# Redesigning a minibinder for an Acaryochloris ParB/Sulfiredoxin domain protein

The target is a ParB/Sulfiredoxin domain-containing protein from Acaryochloris, or possibly one domain of it.

Target sequence: MSIHRYDLQLTENLSISKIKIDQEIQVLSKSNDAVISEFAEAMRKGADFPPITVFYDGSEYWLADGFSRIKAKEANGDSYILAEVEFGSRHEAKLYAVVTNTNQKSN

Starting minibinder: MKEEIKKKLKKLFEFLKKNGDENSKKVVEKLEKFDDEELISNPEAIKYLKELEKLIEDEPPIQAALKKILSYLN

Predicted starting complex, target first:
């Protein structure tokens, strides 16, 4: 087995200003201020966080996972965040977020 | 992993059919005539994948994904 799944993933350090958040997803994934503050503190201390997930629809990047992480980056004044880029629509990003929110709440 | 490459190509083709320019869509139509095994092994299919890579150079995330796939198919 010479090819690993991670070898095919597209990961980039993406400008936060390029990432859009669907209003319906933001309500469902409701961020906790305490969690955001905890993540922001950990990031300032050098903690390593997994990449967020975004869907590229040909024009925009839609946030699908990592809502607390991106808000923590914003709280720290950072301009960039490590992201896994999937190809898909705004709707597919919403579907991904619903599934992820159901399985894990502190993103 | 050959199955992972097939999945990525299928997702990329679906994306380009919805979002690609006319030239990219035409190349995808040709590529869809190959079965899944041919897409990763048939020299003509690989030639069309390389042609597609050049056509999508104005879509850097998509081009980067295809470049990565092609690097495993040589």
């Amino acid at each position: 087995m010479s090819i690993h799944r991670y070898d095919l993933q597209l990961t980039e350090n993406l400008s936060i200003s390029k990432i859009k958040i669907d209003q319906e997803i933001q309500v469902l994934s409701k961020s906790n201020d305490a969690v955001i503050s905890e993540f922001a503190e950990a990031m300032r201390k050098g903690a390593d966080f997994p990449p967020i997930t975004v869907f590229y629809d040909g024009s925009e990047y839609w946030l699908a996972d990592g809502f607390s992480r991106i808000k923590a980056k914003e709280a720290n004044g950072d301009s960039y965040i490590l992201a896994e880029v999937e190809f898909g629509s705004r709707h597919e990003a919403k579907l991904y977020a619903v599934v992820t929110n159901t399985n894990q709440k502190s993103n | 992993m050959k199955e992972e490459i097939k999945k990525k190509l299928k997702k990329l083709f679906e994306f380009l059919k919805k979002n690609g320019d006319e030239n990219s869509k035409k190349v995808v139509e040709k590529l869809e005539k190959f079965d899944d095994e041919e897409l990763i092994s048939n020299p003509e299919a690989i030639k069309y994948l390389k042609e597609l890579e050049k056509l999508i150079e104005d879509e850097p995330p998509i081009q980067a994904a295809l470049k990565k796939i092609l690097s495993y198919l040589n």

Nothing here is measured in the lab: every structure and outcome is a computed prediction.

1. Provided K8E, E59Q and Y72F are present, the binder's hold on the target is predicted to tighten. The starting design cannot be placed reliably on the target, but this variant can. Binder E8 rests against target L8, binder Q59 against target Y56, and binder F72 against target I3, D7 and L8. Dropping the tyrosine hydroxyl may suit that largely greasy patch, though no single substitution can be credited. The variant becomes the current lead.

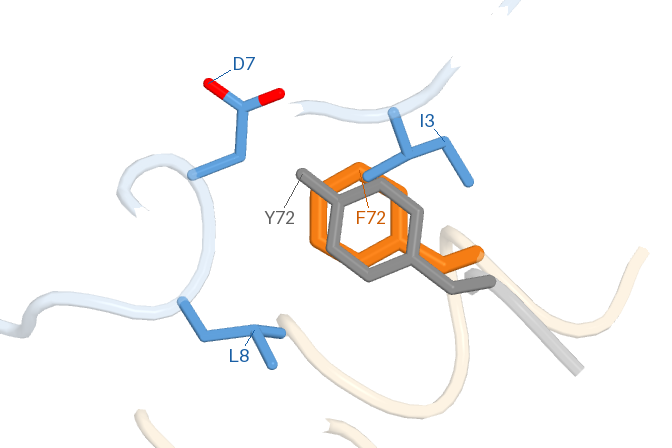
Y72F beside target I3, D7 and L8, with the old side chain in gray, the new one in orange and target residues in blue. These views use one predicted model apiece and draw its polar contacts as dashes; the discussion ignores those that don't recur across predictions.

2. Once P61S is made, the binder is expected to bind far more loosely. In the binder's fifth helix, P61 lies against the rings of target Y56 and Y61, and with serine there is no longer a convincing binding arrangement. Proline's nonpolar ring probably suits these aromatic faces much better than a small hydroxyl does. Proline stays.

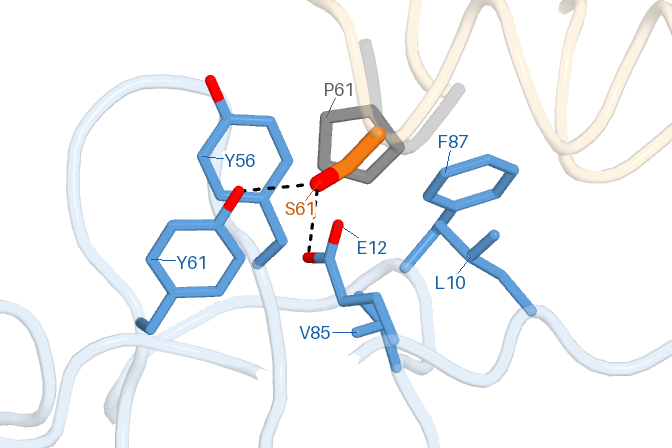
P61S with target L10, E12, Y56, Y61, V85 and F87.

3. F15D: a far worse binder, by prediction. From the binder's first helix, F15 contacts target Y56, D57, G58 and F87, whereas the aspartate variant finds no dependable position on the target. Losing a large hydrophobic surface and bringing a negative charge near target D57 are both plausible causes. The lead keeps F15.

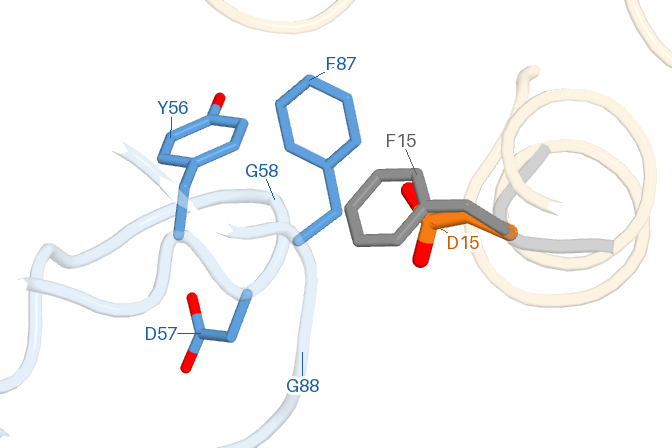
F15D, laid onto the earlier design's pose, with target Y56, D57, G58, F87 and G88.

4. Computed against the current lead, K67R is flat for binding. Neither side chain makes lasting contact with the target, which likely explains the indifference. Elsewhere, binder K11 comes near the similarly charged target R5, and binder K68 loses a hydrogen bond to the backbone of target D7, at no evident net cost. The lead is unchanged.

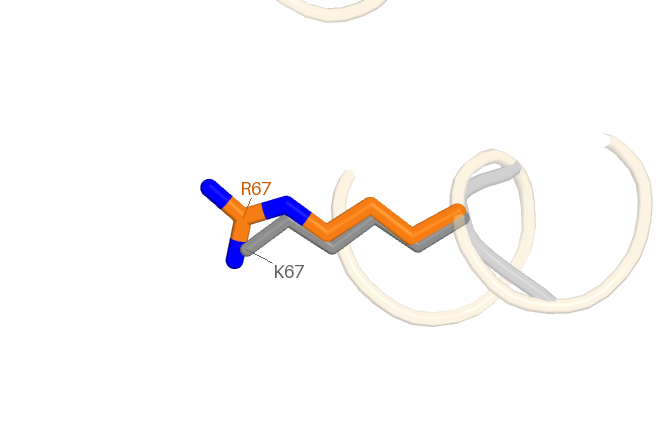
K67R, with no target residue close enough to be drawn.

5. With A65K present, the modelled hold tightens. Alanine contacts only target F87, while lysine keeps that contact and adds a hydrogen bond to the backbone of target L8. Its hydrocarbon stem can cover a ring while its amino tip reaches a carbonyl, which may explain the gain even as binder K68 loses its bonds to the backbone of target D7 and Q9. A65K joins the lead.

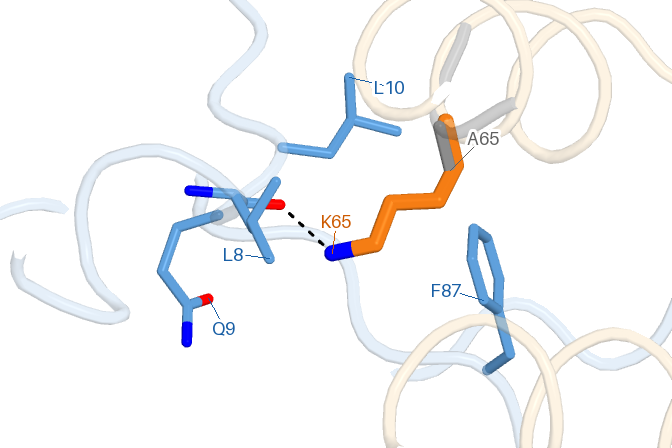
A65K with target L8, Q9, L10 and F87.

6. Once K50E is introduced, the binder is predicted to bind about as before. This position, in the binder's fourth helix, engages the target with neither lysine nor glutamate, so the charge reversal seems to go unfelt. It is not carried forward.

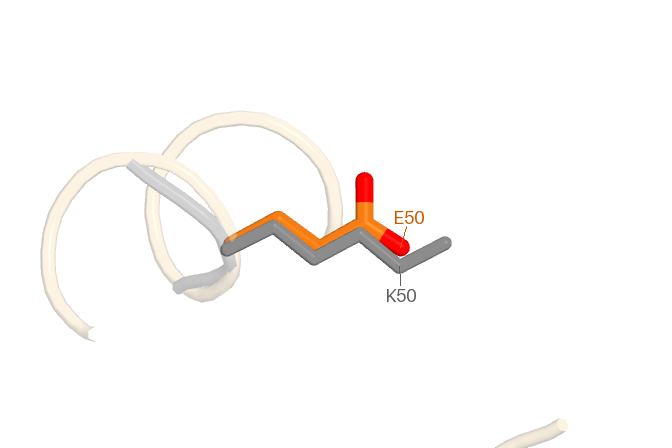
K50E, with no target residue near enough to show.

7. E8D: a worse predicted binder. Glutamate in the binder's first helix lies against target L8, but aspartate, one methylene shorter, only grazes it. Since the charge is the same, reach is the likely issue. Binder K68 regains its hydrogen bonds to the backbone of target D7 and Q9 without rescuing the variant, and E8 stays.

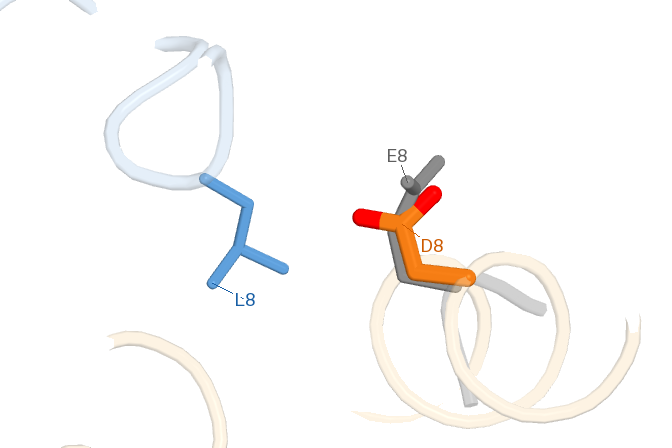
E8D beside target L8.

8. Computed against the current lead, I5L, L12I and D21N together come out flat for binding. Binder I5 touches target L8, and leucine extends that contact to target I3. Binder positions 12 and 21 have no consistent target partner before or after. Binder K68 gains a hydrogen bond to the backbone of target Q9, while binder F72 loses touch with target D7. The set is not kept.

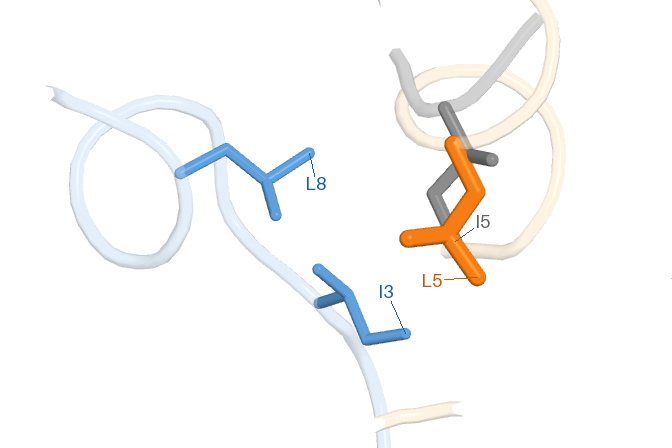
I5L with target I3 and L8.

9. Provided I5L, L16I and D21N are present, the predicted hold tightens greatly. Binder L5 again reaches target I3 and L8, and binder F72 again leaves target D7, while binder positions 16 and 21 make no lasting contact. This time binder L12 and P61 both settle onto target F87, and binder Q59 hydrogen-bonds to the backbone of target G58. The only differences from variant 8 are keeping L12 and adding L16I, so one or both may help the helices seat around target F87. This is the new lead.

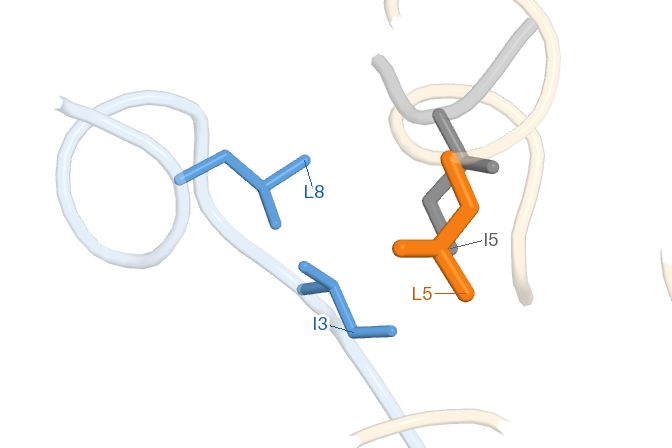
I5L beside target I3 and L8.

10. Once I56S is made, the binder is expected to bind more tightly. Neither residue at this site in the binder's fourth helix holds a contact with the target. Binder P61 picks up target V85 and binder I62 eases off target Y56, suggesting a small shift in seating, but the contacts do not clearly explain the gain. I56S is carried forward.

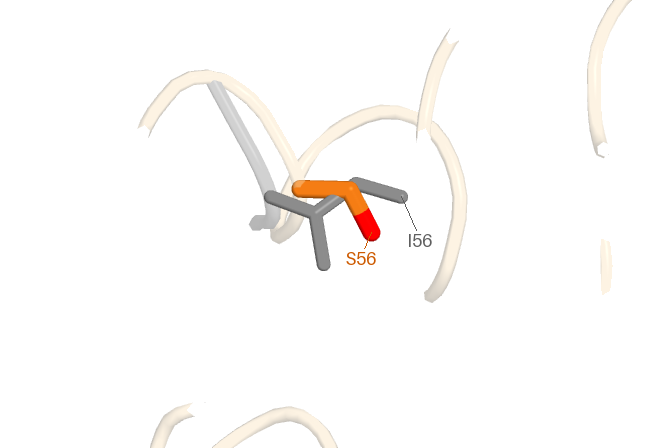
I56S, with no target residue close enough to appear.

11. K7E, E8Q and L12V: essentially no change in predicted binding. K7E removes a positive charge near target R5, binder Q8 still meets target L8, and binder V12 still meets target F87. Binder E4 gains target I3, while the backbone hydrogen bond between binder M1 and target M1 disappears. Glutamine's tolerance fits the idea that length matters more than charge at binder position 8, although opposing effects could be cancelling. The lead stands.

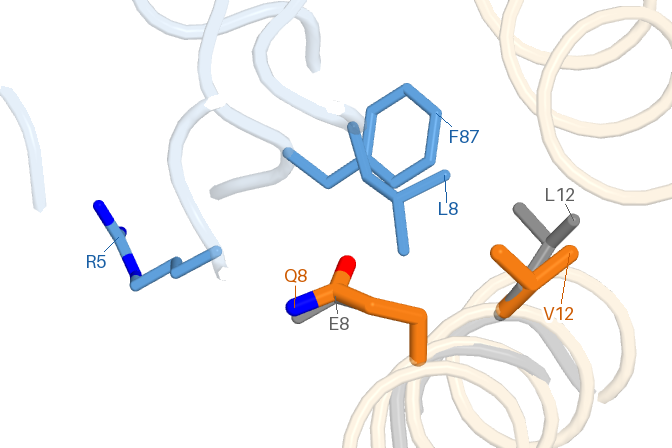
E8Q and L12V with target R5, L8 and F87.

12. Computed against the current lead, A64S is neutral for binding. Alanine and serine both sit against target L10, so this spot in the binder's fifth helix appears to accept a small polar group. The bond between the two chains' M1 residues is again lost without an apparent penalty. The lead retains alanine.

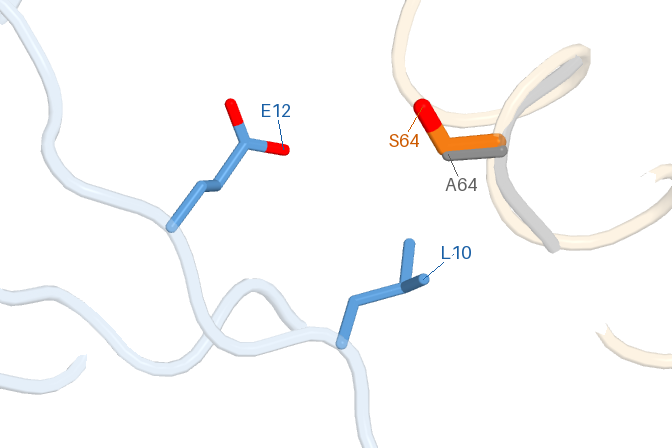
A64S with target L10 and E12.

13. With F15L, A64D and F72N present, the modelled hold loosens. Binder L15 keeps target D57 and F87 but loses target Y56 and G58, and binder D64 hardly reaches target L10. Where binder F72 covers target M1, I3, D7 and L8, asparagine merely brushes L8. Binder L5 also loses target I3. Thinner hydrophobic packing probably outweighs a new hydrogen bond from binder N19 to the backbone of target D57, though the blame cannot be divided here. The variant is dropped.

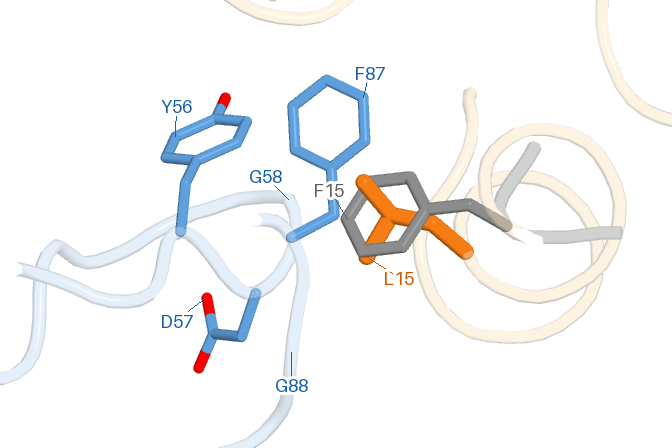
F15L with target Y56, D57, G58, F87 and G88.

14. Once E4H, P60F and I62Y are introduced, the binder is predicted to bind far more loosely. Histidine keeps glutamate's contacts with target R5 and L8. Binder P60 and I62 only skim the target, whereas F60 meets target E12 and Y62 meets target Y56 and F87. Binder F15, however, slips off target Y56 and G58 and onto target G88. The added bulk may disturb better packing than it supplies, or losing proline may alter the start of the fifth helix. None is kept.

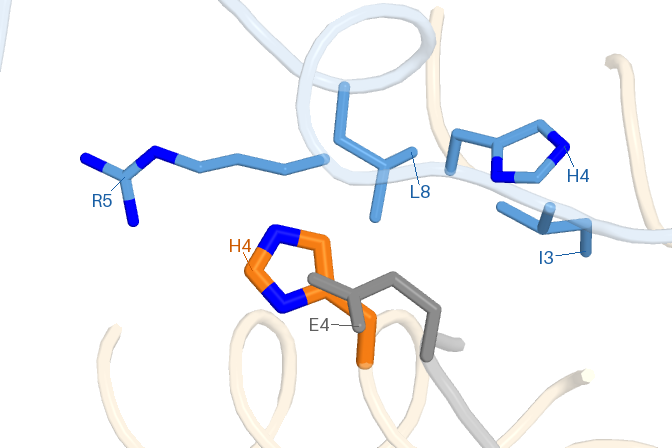
E4H with target I3, H4, R5 and L8.

15. E4Y, D58V and I62M: a worse binder in the prediction. Tyrosine adds target H4 to the existing contacts with target R5 and L8. Binder positions 58 and 62 both give up their faint touch on target Y56, and binder K65 comes off target L10. Those losses may outweigh the new contact, but the individual effects are not separable. The lead is unchanged.

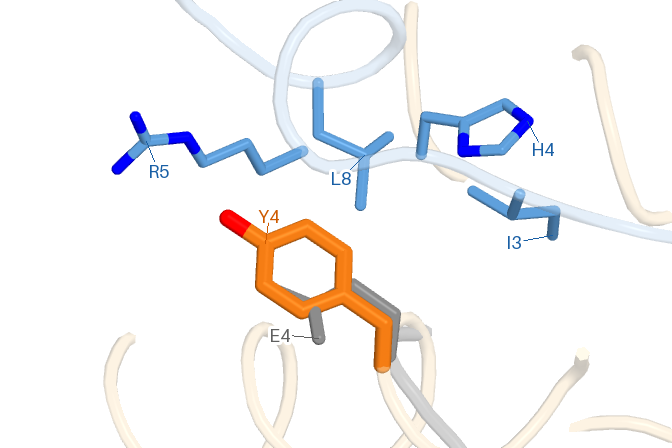
E4Y with target I3, H4, R5 and L8.

16. Computed against the current lead, P61W is strongly negative for binding. Tryptophan keeps proline's partners, target Y56, Y61, V85 and F87, adds target L10 and E12, and hydrogen-bonds to target Y61. Around it, binder N19 loses target D57 and binder Q59 loses target Y56. Target E86 gains a salt bridge with binder K11 but also ends up near the negative charge of binder E8. The large ring plausibly forces a poorer overall fit, so proline remains.

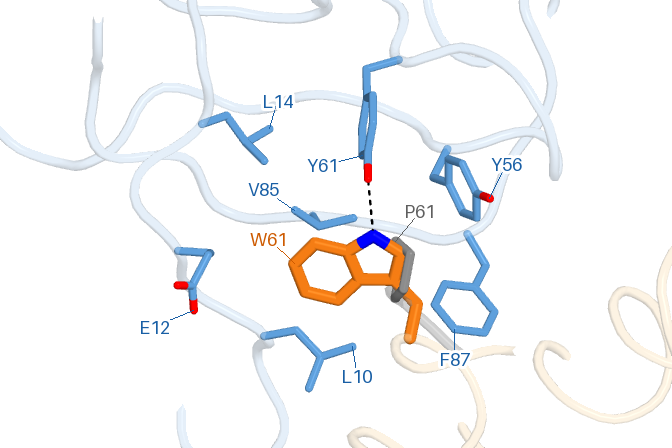
P61W with target L10, E12, L14, Y56, Y61, V85 and F87.

17. Provided F15L is the only substitution, the hold is expected to loosen. Leucine touches the same target residues as phenylalanine, Y56, D57, G58 and F87, and binder N19 even gains a hydrogen bond to the backbone of target D57. The contacts alone do not explain the decline, but a broad, flat ring probably fits among the target's aromatics better than a branched chain. F15 stays.

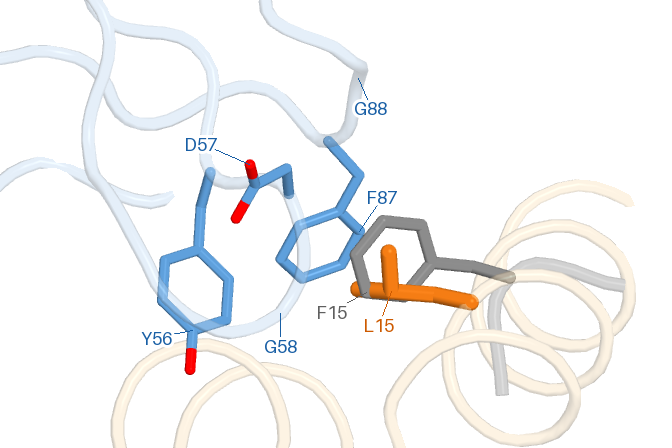
F15L beside target Y56, D57, G58, F87 and G88.

18. Once K68T is made, the binder is modelled to bind much as before. Lysine hydrogen-bonds to the backbone of target D7 and lies along target L8, Q9 and L10, while threonine only grazes target D7 and L8. Well connected as it looks, this lysine apparently contributes little on balance. The substitution is not carried forward.

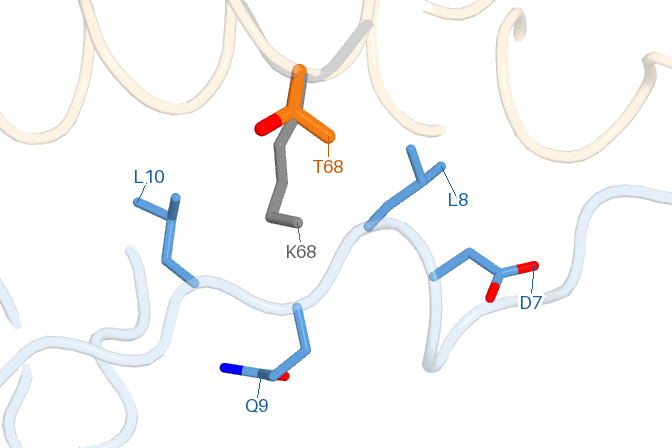
K68T with target D7, L8, Q9 and L10.

19. Q59Y, I62G and K68M: a far worse predicted binder. In the binder's loop, tyrosine loses glutamine's hydrogen bond to the backbone of target G58 and most of its contact with target Y56. Binder G62 retains only a faint touch on target F87, binder M68 keeps only target L8, and binder K65 loses target L10. Since K68T is tolerated, suspicion falls mainly on the lost loop contacts and on glycine, which tends to destabilize helices, though neither is tested alone. The variant is set aside.

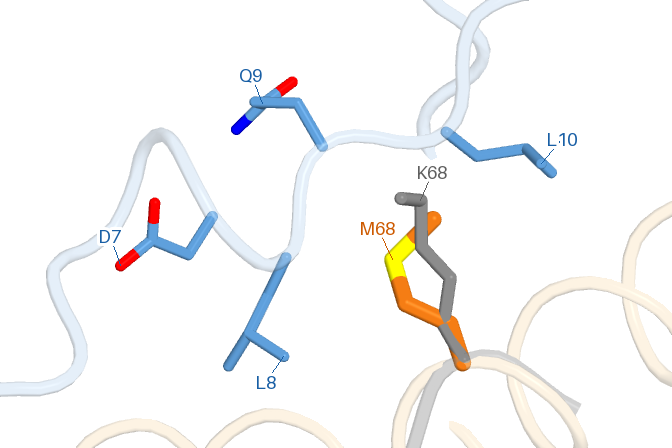
K68M with target D7, L8, Q9 and L10.

The best design overall is variant 10, which carries I5L, K8E, L16I, D21N, I56S, E59Q, A65K and Y72F. It is predicted to bind far better than the starting design, with a confidently modelled interface.

Final sequence: MKEELKKELKKLFEFIKKNGNENSKKVVEKLEKFDDEELISNPEAIKYLKELEKLSEDQPPIQAKLKKILSFLN

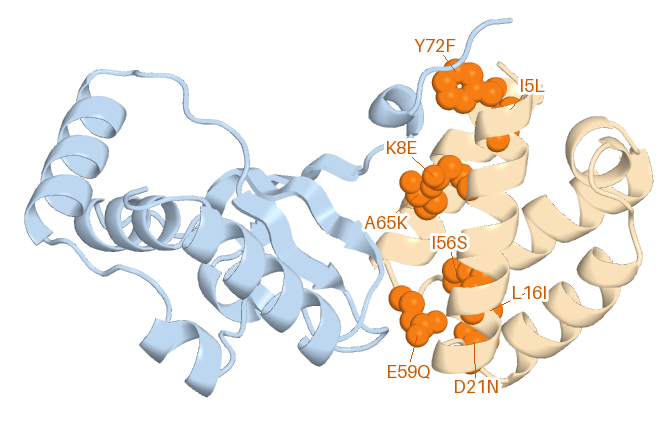
The whole final complex, with the target in pale blue, the binder in pale orange and side chains that differ from the start as orange spheres.

The predictions favor a binder that covers two largely hydrophobic areas. The first centers on target Y56, Y61, V85 and F87. Here the binder does best with an aromatic F15 and a compact P61, as every replacement tried at either position fares worse. Binder L12 supports them against target F87, and binder Q59 supplies a hydrogen bond to the backbone of target G58.

The second is the target's N-terminal stretch, especially I3, L8 and L10. The favored binder meets it with hydrophobic L5 and F72, a side chain of glutamate's length at position 8, and a small residue at position 64. Binder K65 links the two areas by touching target F87 while bonding to the backbone of target L8.

Binder positions 50, 67 and 68 tolerate the single substitutions tried, while I56S shows that a residue outside the interface can still improve predicted binding. The predictions argue against small polar replacements for binder F15 or P61, a shorter side chain at position 8 and extra bulk at position 61. Less certainly, because the evidence comes from combined substitutions, they also disfavor large rings at binder positions 60 and 62, glycine at 62 and the loss of F72.